# A nanobody against a Marinobacter nucleotidyltransferase domain protein

The surface covered by this nanobody was mostly helical, with exposed hydrophobic side chains lying beside several glutamates. It belonged to the polymerase beta nucleotidyltransferase domain-containing protein of Marinobacter psychrophilus. The structures and binding effects described here, however believable, were computed rather than measured.

Target sequence: MVLVNQVDIREPILTFAEALSKEFDVVQLVLYGSRARGDYCAESDTNVAVLLRGENEGLREFVDVKLALASVAYEILLVTGVRIRPHPVWEAEWSNPERSRPVDLEVLERIASEGIVVWQA

Starting nanobody: QVQLQESGGGLVQAGGSLRLSCAASGNTGGISANGWYRQAPGKEREFVAGILGDKTYYADSVKGRFTISRDNAKNTVYLQMNSLKPEDTAVYYCAAKKRFSIEEYWGQGTQVTVSS

Computed backbone of the complex, before any changes:
Amino acid sequence: MVLVNQVDIREPILTFAEALSKEFDVVQLVLYGSRARGDYCAESDTNVAVLLRGENEGLREFVDVKLALASVAYEILLVTGVRIRPHPVWEAEWSNPERSRPVDLEVLERIASEGIVVWQA
Amino acid sequence: QVQLQESGGGLVQAGGSLRLSCAASGNTGGISANGWYRQAPGKEREFVAGILGDKTYYADSVKGRFTISRDNAKNTVYLQMNSLKPEDTAVYYCAAKKRFSIEEYWGQGTQVTVSS
């Protein structure tokens, strides 16, 4: 639904999903923030939760994965002009959000309340 | 470590065509993404076209008129610009990025001027 109405982000998100799937076991992509709520402007970032299979093993893995996701997102920015802001989420944390760090819990709550699945494996 | 050089700009009448080239030299292995951006006087740099693998992307203002392509044997990216309008007048920059690198590479730009 959202991707049909926001033509400017449709192809960048699909390209992002394709690129990520070559490097990561991505379960789904979830749009959140202003573009999910519908109160965005043309310059709004595209906030995308990247749901990964399995469990995060710790802060070092989180940082390494987030940097890798950001690098792919920057390629998408370069070739499409659309800035995707990725945030990794693992199935274990999604299923048991109380086991997440406090800052991740806030993001998980935003995704749960306003998130829209825009791609699924 | 990667140098990009644009060429092919110039003055052209409205409705005309130009082909821009972006030659890459240096340590070019691993370049995954290429793009063209432009900047008109007093305006922000804006996206024009991009290429990643076999997929191409265009800003709405240039769709159907501009075509990006890449010749990997020559390490060169092209922007074929047809049906040019005065609004296309800008300095055109090419850009490149390697996957999983923090570095992006930009050329120095080539002027395109479209007269009415």

Numbering ran sequentially along each chain, without an antibody scheme. At the start, binder framework residues Y37 and F47 met target L77 to G81, and CDR2 reached target T15, E18, V79 and T80. CDR1 and CDR3 converged on target E75, with CDR3 also covering target E23, A68, S71, V72 and Y74. In each round, a script made substitutions in the working design, the best nanobody so far.

## Round 1: L52M+Y57T

Relative to the starting design, L52M+Y57T greatly weakened the predicted association. In CDR2, L52 had rested on target V79, while Y57 had hydrogen-bonded to target T15 and covered V79 and T80. The variant could not be placed reliably, so neither substitution could be singled out, and both were dropped.

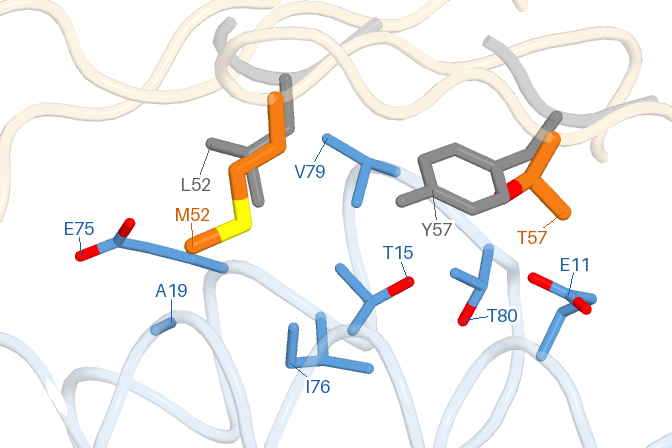
L52M+Y57T near target T15, V79 and T80, with old side chains gray, new ones orange and target residues blue. Each close-up shows one of several predicted models, with close polar atoms joined by dashes; the text follows the consensus of the predictions, so the two can differ.

## Round 2: S32K+R99Y

Grafting S32K+R99Y onto the working design sharply loosened its modelled grip. S32 in CDR1 had hydrogen-bonded to target E75, and R99 in CDR3 had formed a salt bridge with it. No dependable complex emerged, perhaps because lysine at 32 could not replace the lost arginine. The pair was discarded.

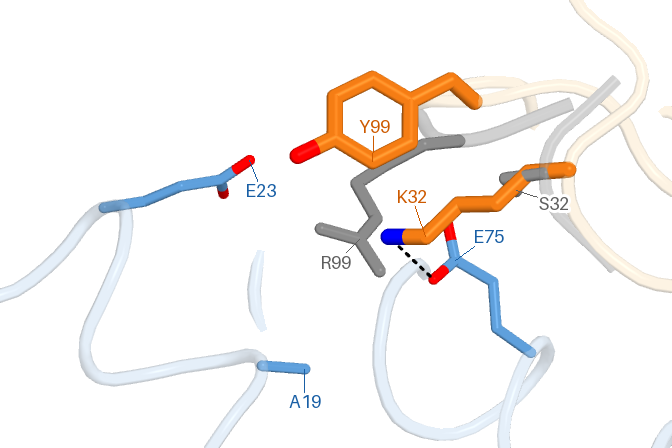
S32K+R99Y near target E23 and E75.

## Round 3: A95G+E104D

For the A95G+E104D variant, the interface was predicted to bind better, and it became the working design. In CDR3, position 95 still only grazed target L78, while the shorter D104 stayed against target Y74 but lost the hydrogen bond. Elsewhere, binder R99 gained a salt bridge to target E23 and binder W106 settled on target L78, suggesting an indirect benefit from a shift of the loop.

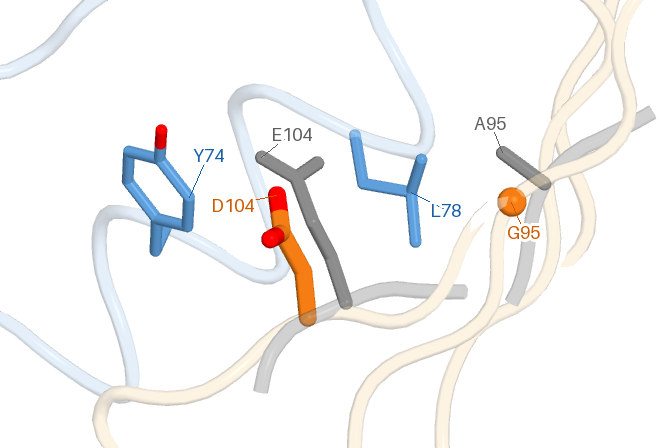
A95G+E104D beside target Y74 and L78.

## Round 4: L52I+Y57N

Applied to the working design, L52I+Y57N favored predicted binding and was carried forward. I52 kept a hydrophobic contact with target V79 and also reached E75. The smaller N57 retained only target T80, while binder K55 came to lie against target T15 and E18. This repacking may have outweighed the loss of hydrogen bonds from the tyrosine and the CDR3 backbone.

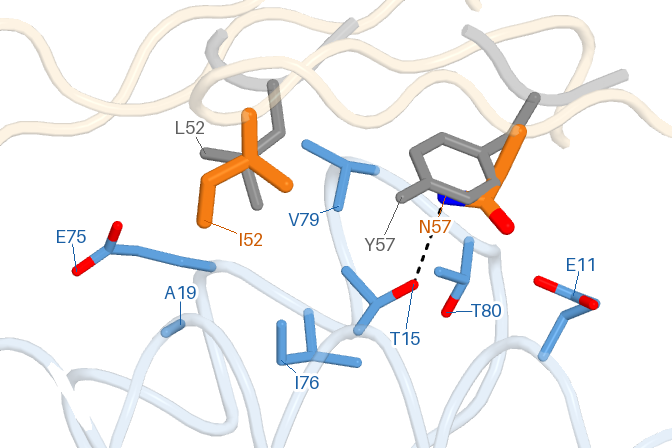
L52I+Y57N among target T15, E75, V79 and T80.

## Round 5: I51F+R99K

Modelled next was I51F+R99K, which appeared to impair binding severely and was dropped. I51 in CDR2 had hardly met target V79, whereas R99 had bridged target E23 and E75. Lysine kept the charge but lacked arginine's broad guanidinium group, and phenylalanine may have crowded CDR2. With no trustworthy structure, both explanations remained guesses.

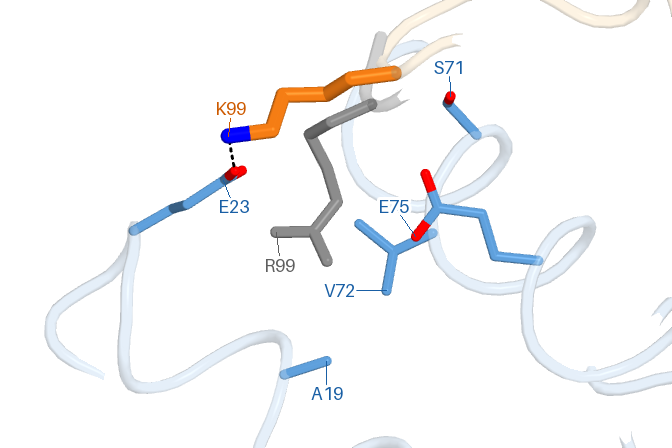
R99K near target E23 and E75.

## Round 6: A33I+G50N

Compared with the working design, A33I+G50N left the computed association far weaker and was not kept. A33 in CDR1 had sat against target E75, and G50 in CDR2 had just brushed target V79. The variant found no convincing placement, possibly because there was little room for larger side chains.

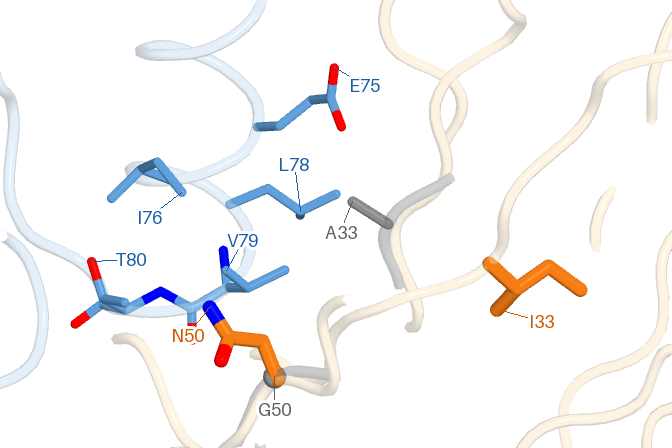
A33I+G50N laid onto the earlier design's pose, near target E75, L78 and V79.

## Round 7: I51M+I52Y

Adding I51M+I52Y greatly loosened the predicted grip, and the working design stood. M51 remained at the margin of target V79. Y52 hydrogen-bonded to target E75 and spread onto T15 and A19, while binder K55 stopped packing against target E18. The broader contacts did not explain so large a decline.

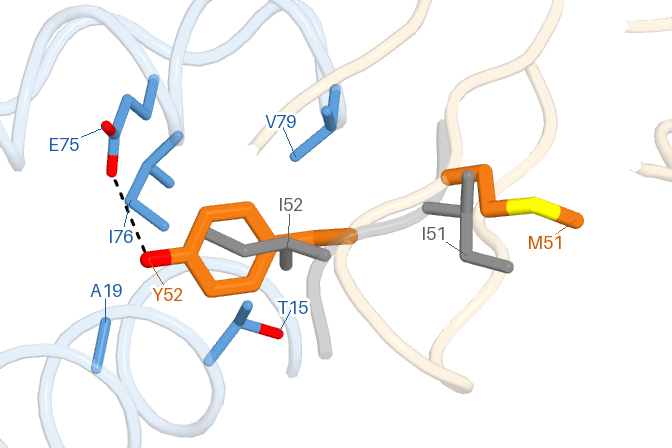
I51M+I52Y near target T15, A19, E75 and V79.

## Round 8: N34G+I51S

With N34G+I51S, the interface was expected to bind far worse, and the pair was set aside. N34 in CDR1 had only skimmed target L78 and V79, and binder I51 was similarly peripheral. No reliable complex was obtained. A flexible glycine and a small polar serine may have undermined the support for the loops.

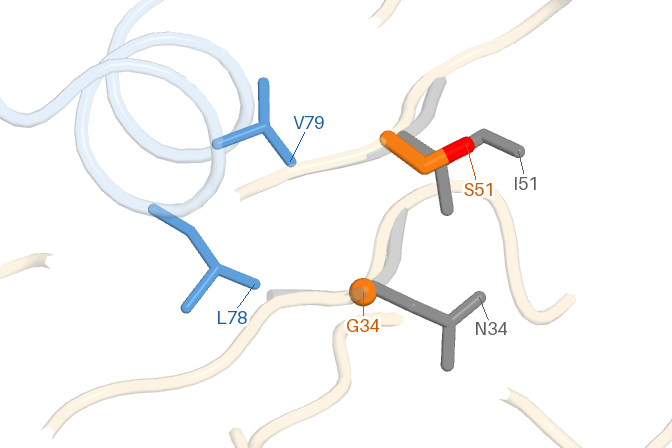
N34G+I51S beside target L78 and V79.

## Round 9: K97A+D104E

Introduced into the working design, K97A+D104E favored computed binding and was adopted. In CDR3, A97 stayed on target Y74 but gave up the lysine's contact with target E75. D104 by then had no steady partner, and the longer glutamate reached Y74 again. Hydrogen bonds also formed from binder K55 to target T15 and from the binder S101 backbone to target S71. Reversing E104D hinted, without proof, that aspartate had not driven the gain in round 3.

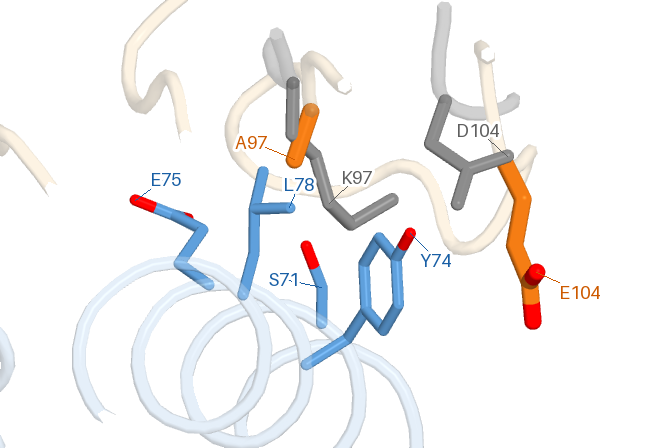
K97A+D104E near target S71, Y74 and E75.

## Round 10: A96Y+R99Y

The model here carried A96Y+R99Y, which appeared to impair binding heavily and was rejected. Position 96 in CDR3 stayed at the fringe of target Y74 and L78. Y99 hydrogen-bonded to target E23, but the salt bridges to E23 and E75 were gone. A neutral ring probably suited this acidic patch poorly, and new contacts from binder N57 and I102 did not compensate.

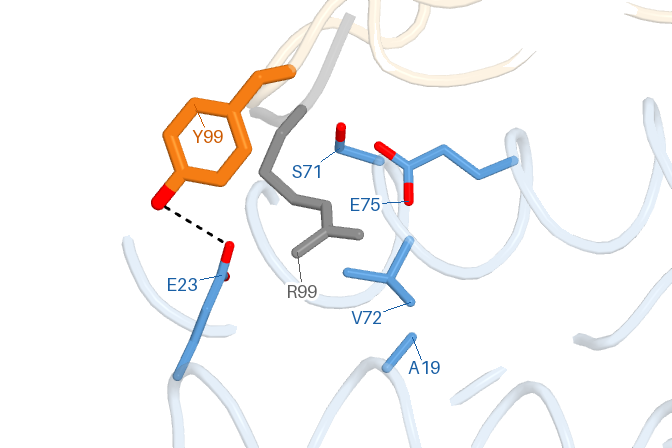
R99Y near target E23, V72 and E75.

## Round 11: N34L+S101Y

Relative to the working design, N34L+S101Y did not appreciably alter the predicted association and was not retained. L34 was as marginal to target L78 and V79 as the asparagine had been. In CDR3, Y101 preserved the hydrogen bond to target S71, a backbone interaction that plausibly needed no particular side chain.

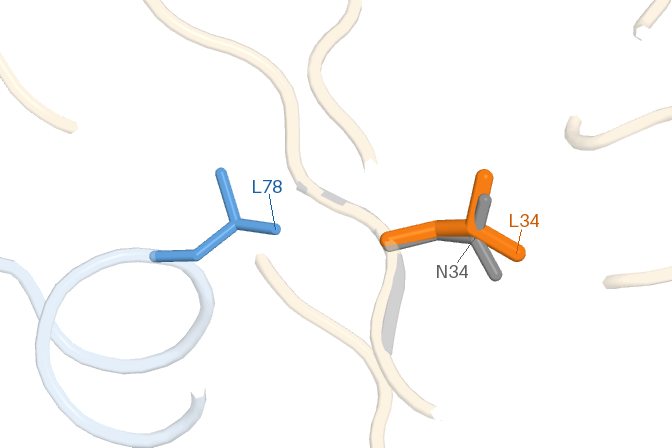
N34L beside target L78.

## Round 12: G35P+G50R

Grafting on G35P+G50R drastically loosened the modelled grip, so both glycines stayed. G35 in CDR1 had lain at the edge of target L78, and G50 at the edge of target V79. The variant had no credible binding position. Proline may have strained the backbone, or arginine may have forced bulk and charge against a hydrophobic surface.

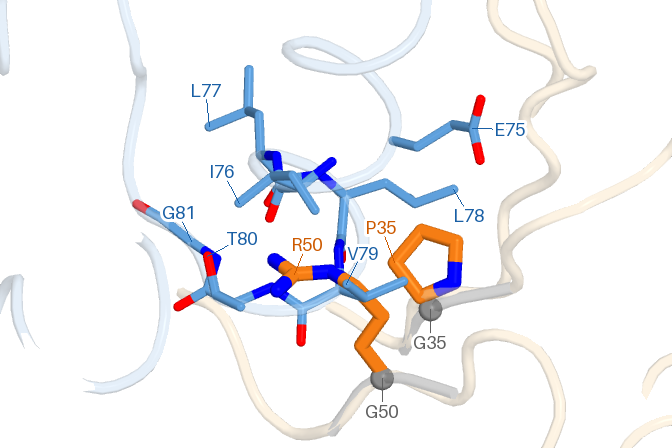
G35P+G50R laid onto the earlier design's pose, near target L78 and V79.

## Round 13: N57H+A97W

For N57H+A97W, the interface was computed to bind far worse, and the variant was dropped. H57 kept target T80, reached E11 and hydrogen-bonded to T15, while W97 extended from target Y74 onto E75 and L78. Binder K55 lost its polar links to target E11 and T15, and binder S101 its bond to target S71. The bulky indole may have displaced CDR3, though this round alone could not separate the substitutions.

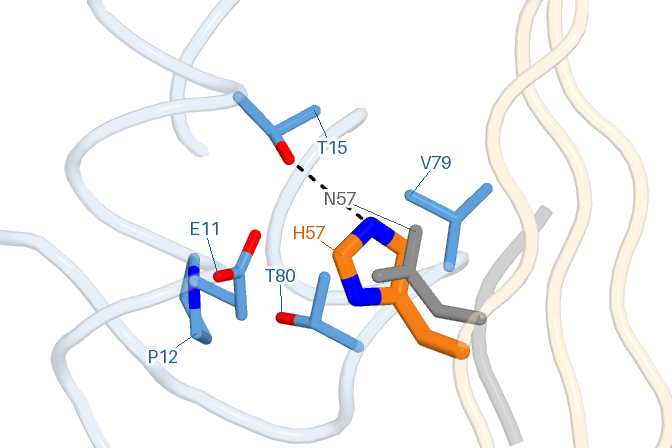
N57H among target E11, T15, V79 and T80.

## Round 14: N57H+S101G

Applied to the working design, N57H+S101G favored predicted binding and was carried forward. H57 lay against target E11, V79 and T80 and hydrogen-bonded to T15, combining a flat ring with a polar edge where asparagine had met only T80. G101 kept the backbone bond to target S71, and binder F100 gained target V72. Binder K55 lost the same links as in round 13, making A97W the likelier cause of that decline.

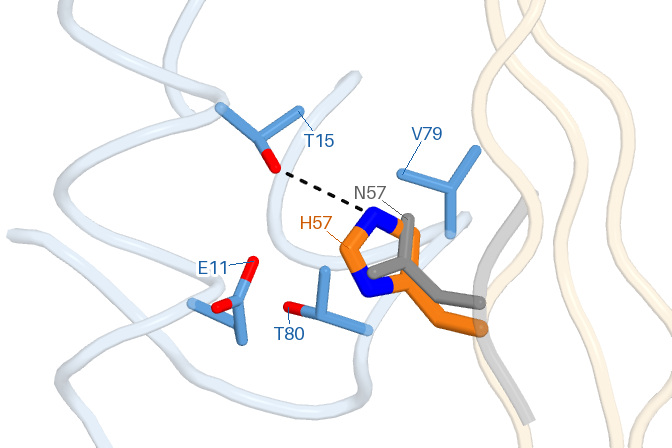
N57H near target E11, T15, V79 and T80.

## Round 15: G95Y+R99Y

Modelling G95Y+R99Y indicated severely impaired binding, and neither substitution was kept. The variant, which could not be positioned with confidence, again lacked the arginine that paired with target E23 and E75. A large ring at 95, where glycine had scarcely touched target L78, may have added crowding.

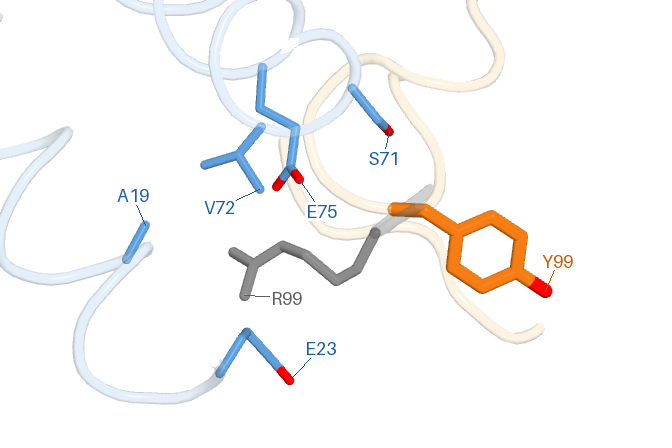
R99Y laid onto the earlier design's pose, near target E23 and E75.

## Round 16: I52S+G95P

Against the working design, I52S+G95P greatly weakened the expected association and was discarded. Serine largely gave up isoleucine's hold on target V79. P95 packed against target L78, but binder F100 came away from target F24 and V72. Lost hydrophobic cover, a distorted CDR3 or both could have been responsible.

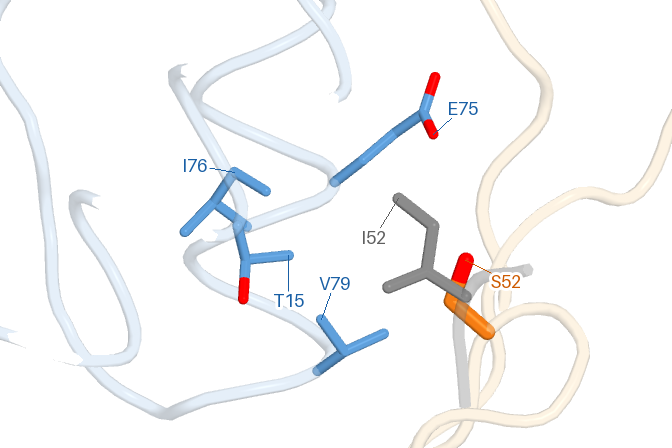
I52S near target E75, I76 and V79.

## Round 17: N34M+K55S

Placing N34M+K55S on the working design left its predicted grip essentially unchanged, and the pair was not adopted. M34 remained peripheral to target L78 and V79. In CDR2, S55 lost the salt bridge to target E18, which suggested that this charge pair contributed little, unless methionine offset the loss.

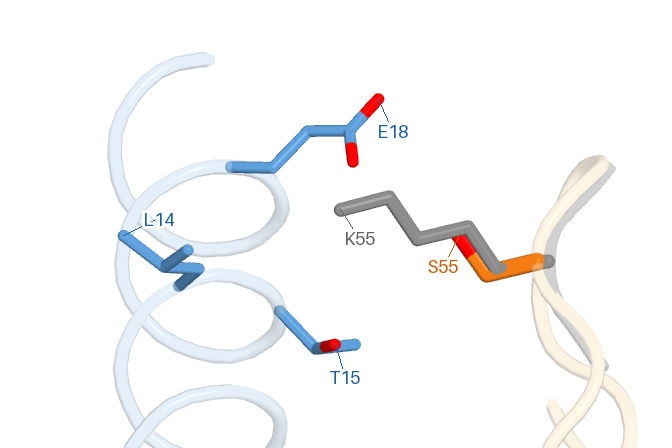
K55S beside target L14, T15 and E18.

## Round 18: G35N+F100Y

The G35N+F100Y interface was predicted to bind far worse, and the variant was rejected. N35 hydrogen-bonded to the backbone of target L78, but binder Y37 lost both its bond and its packing there. Y100 hydrogen-bonded to target E23 while leaving F24 and A68. At both sites, a new polar contact seemed to come at the expense of existing packing.

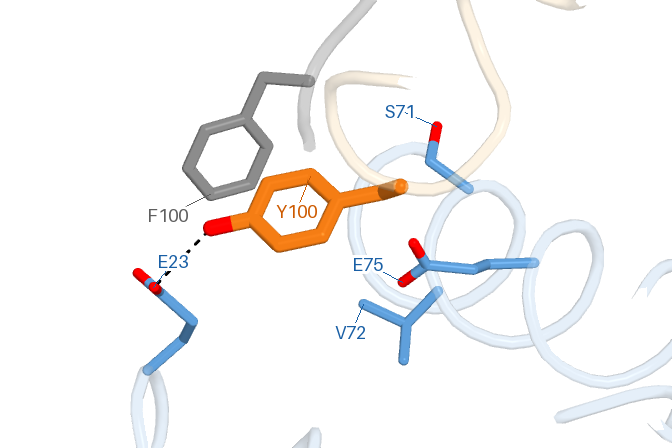
F100Y near target E23, S71 and V72, with the old binder laid onto the new pose.

## Round 19: S32R+K98L

Made in the working design, S32R+K98L disfavored computed binding and was dropped. R32 replaced serine's hydrogen bond to target E75 with a salt bridge, while binder R99 lost its own, as though the arginines competed for one carboxylate. Position 98 in CDR3 made little contact before or after, and binder F100 lost target F24.

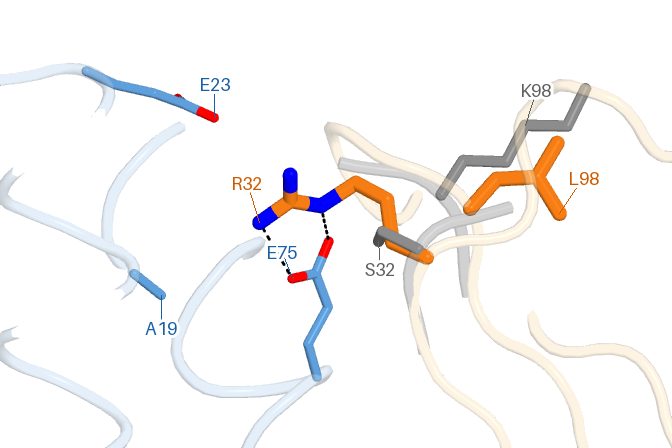
S32R+K98L near target A19, E23 and E75.

## The resulting design

The best design came from round 14 and was predicted to bind far better than the start. It carried L52I+Y57H+A95G+K97A+S101G, with position 104 back at glutamate.

Final sequence: QVQLQESGGGLVQAGGSLRLSCAASGNTGGISANGWYRQAPGKEREFVAGIIGDKTHYADSVKGRFTISRDNAKNTVYLQMNSLKPEDTAVYYCGAAKRFGIEEYWGQGTQVTVSS

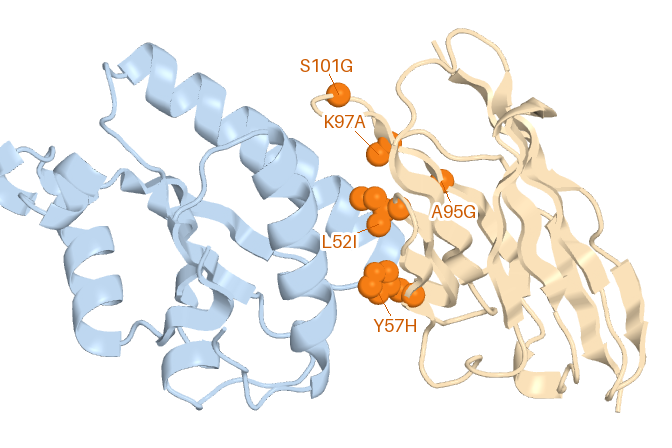
The whole final complex, with the target pale blue, the binder pale orange and side chains that differ from the start as orange spheres.

## What the predictions favored

Around target L77 to G81, the predictions favored aromatic Y37, F47 and W106 on the binder, an aliphatic isoleucine at 52 against target V79, and a histidine at 57 that could both pack and hydrogen-bond to target T15. On the acidic side, they favored binder R99 spanning target E23 and E75, with small S32 and A33 beside it. Binder F100 covered target F24, A68 and V72, while binder A97 and E104 met target Y74. Binder positions 34, 55 and 101 tolerated some variety, with 101 contributing through its backbone.

Because substitutions came in pairs, lessons about single positions remained inferences. Every variant that replaced binder R99 or I51 fared far worse, as did those with larger residues at 33, 35 or 50, or aromatic ones at 52 or 95 to 97. The predictions favored keeping those small positions small, and avoiding new hydrogen bonds or salt bridges that displaced binder Y37, R99 or F100.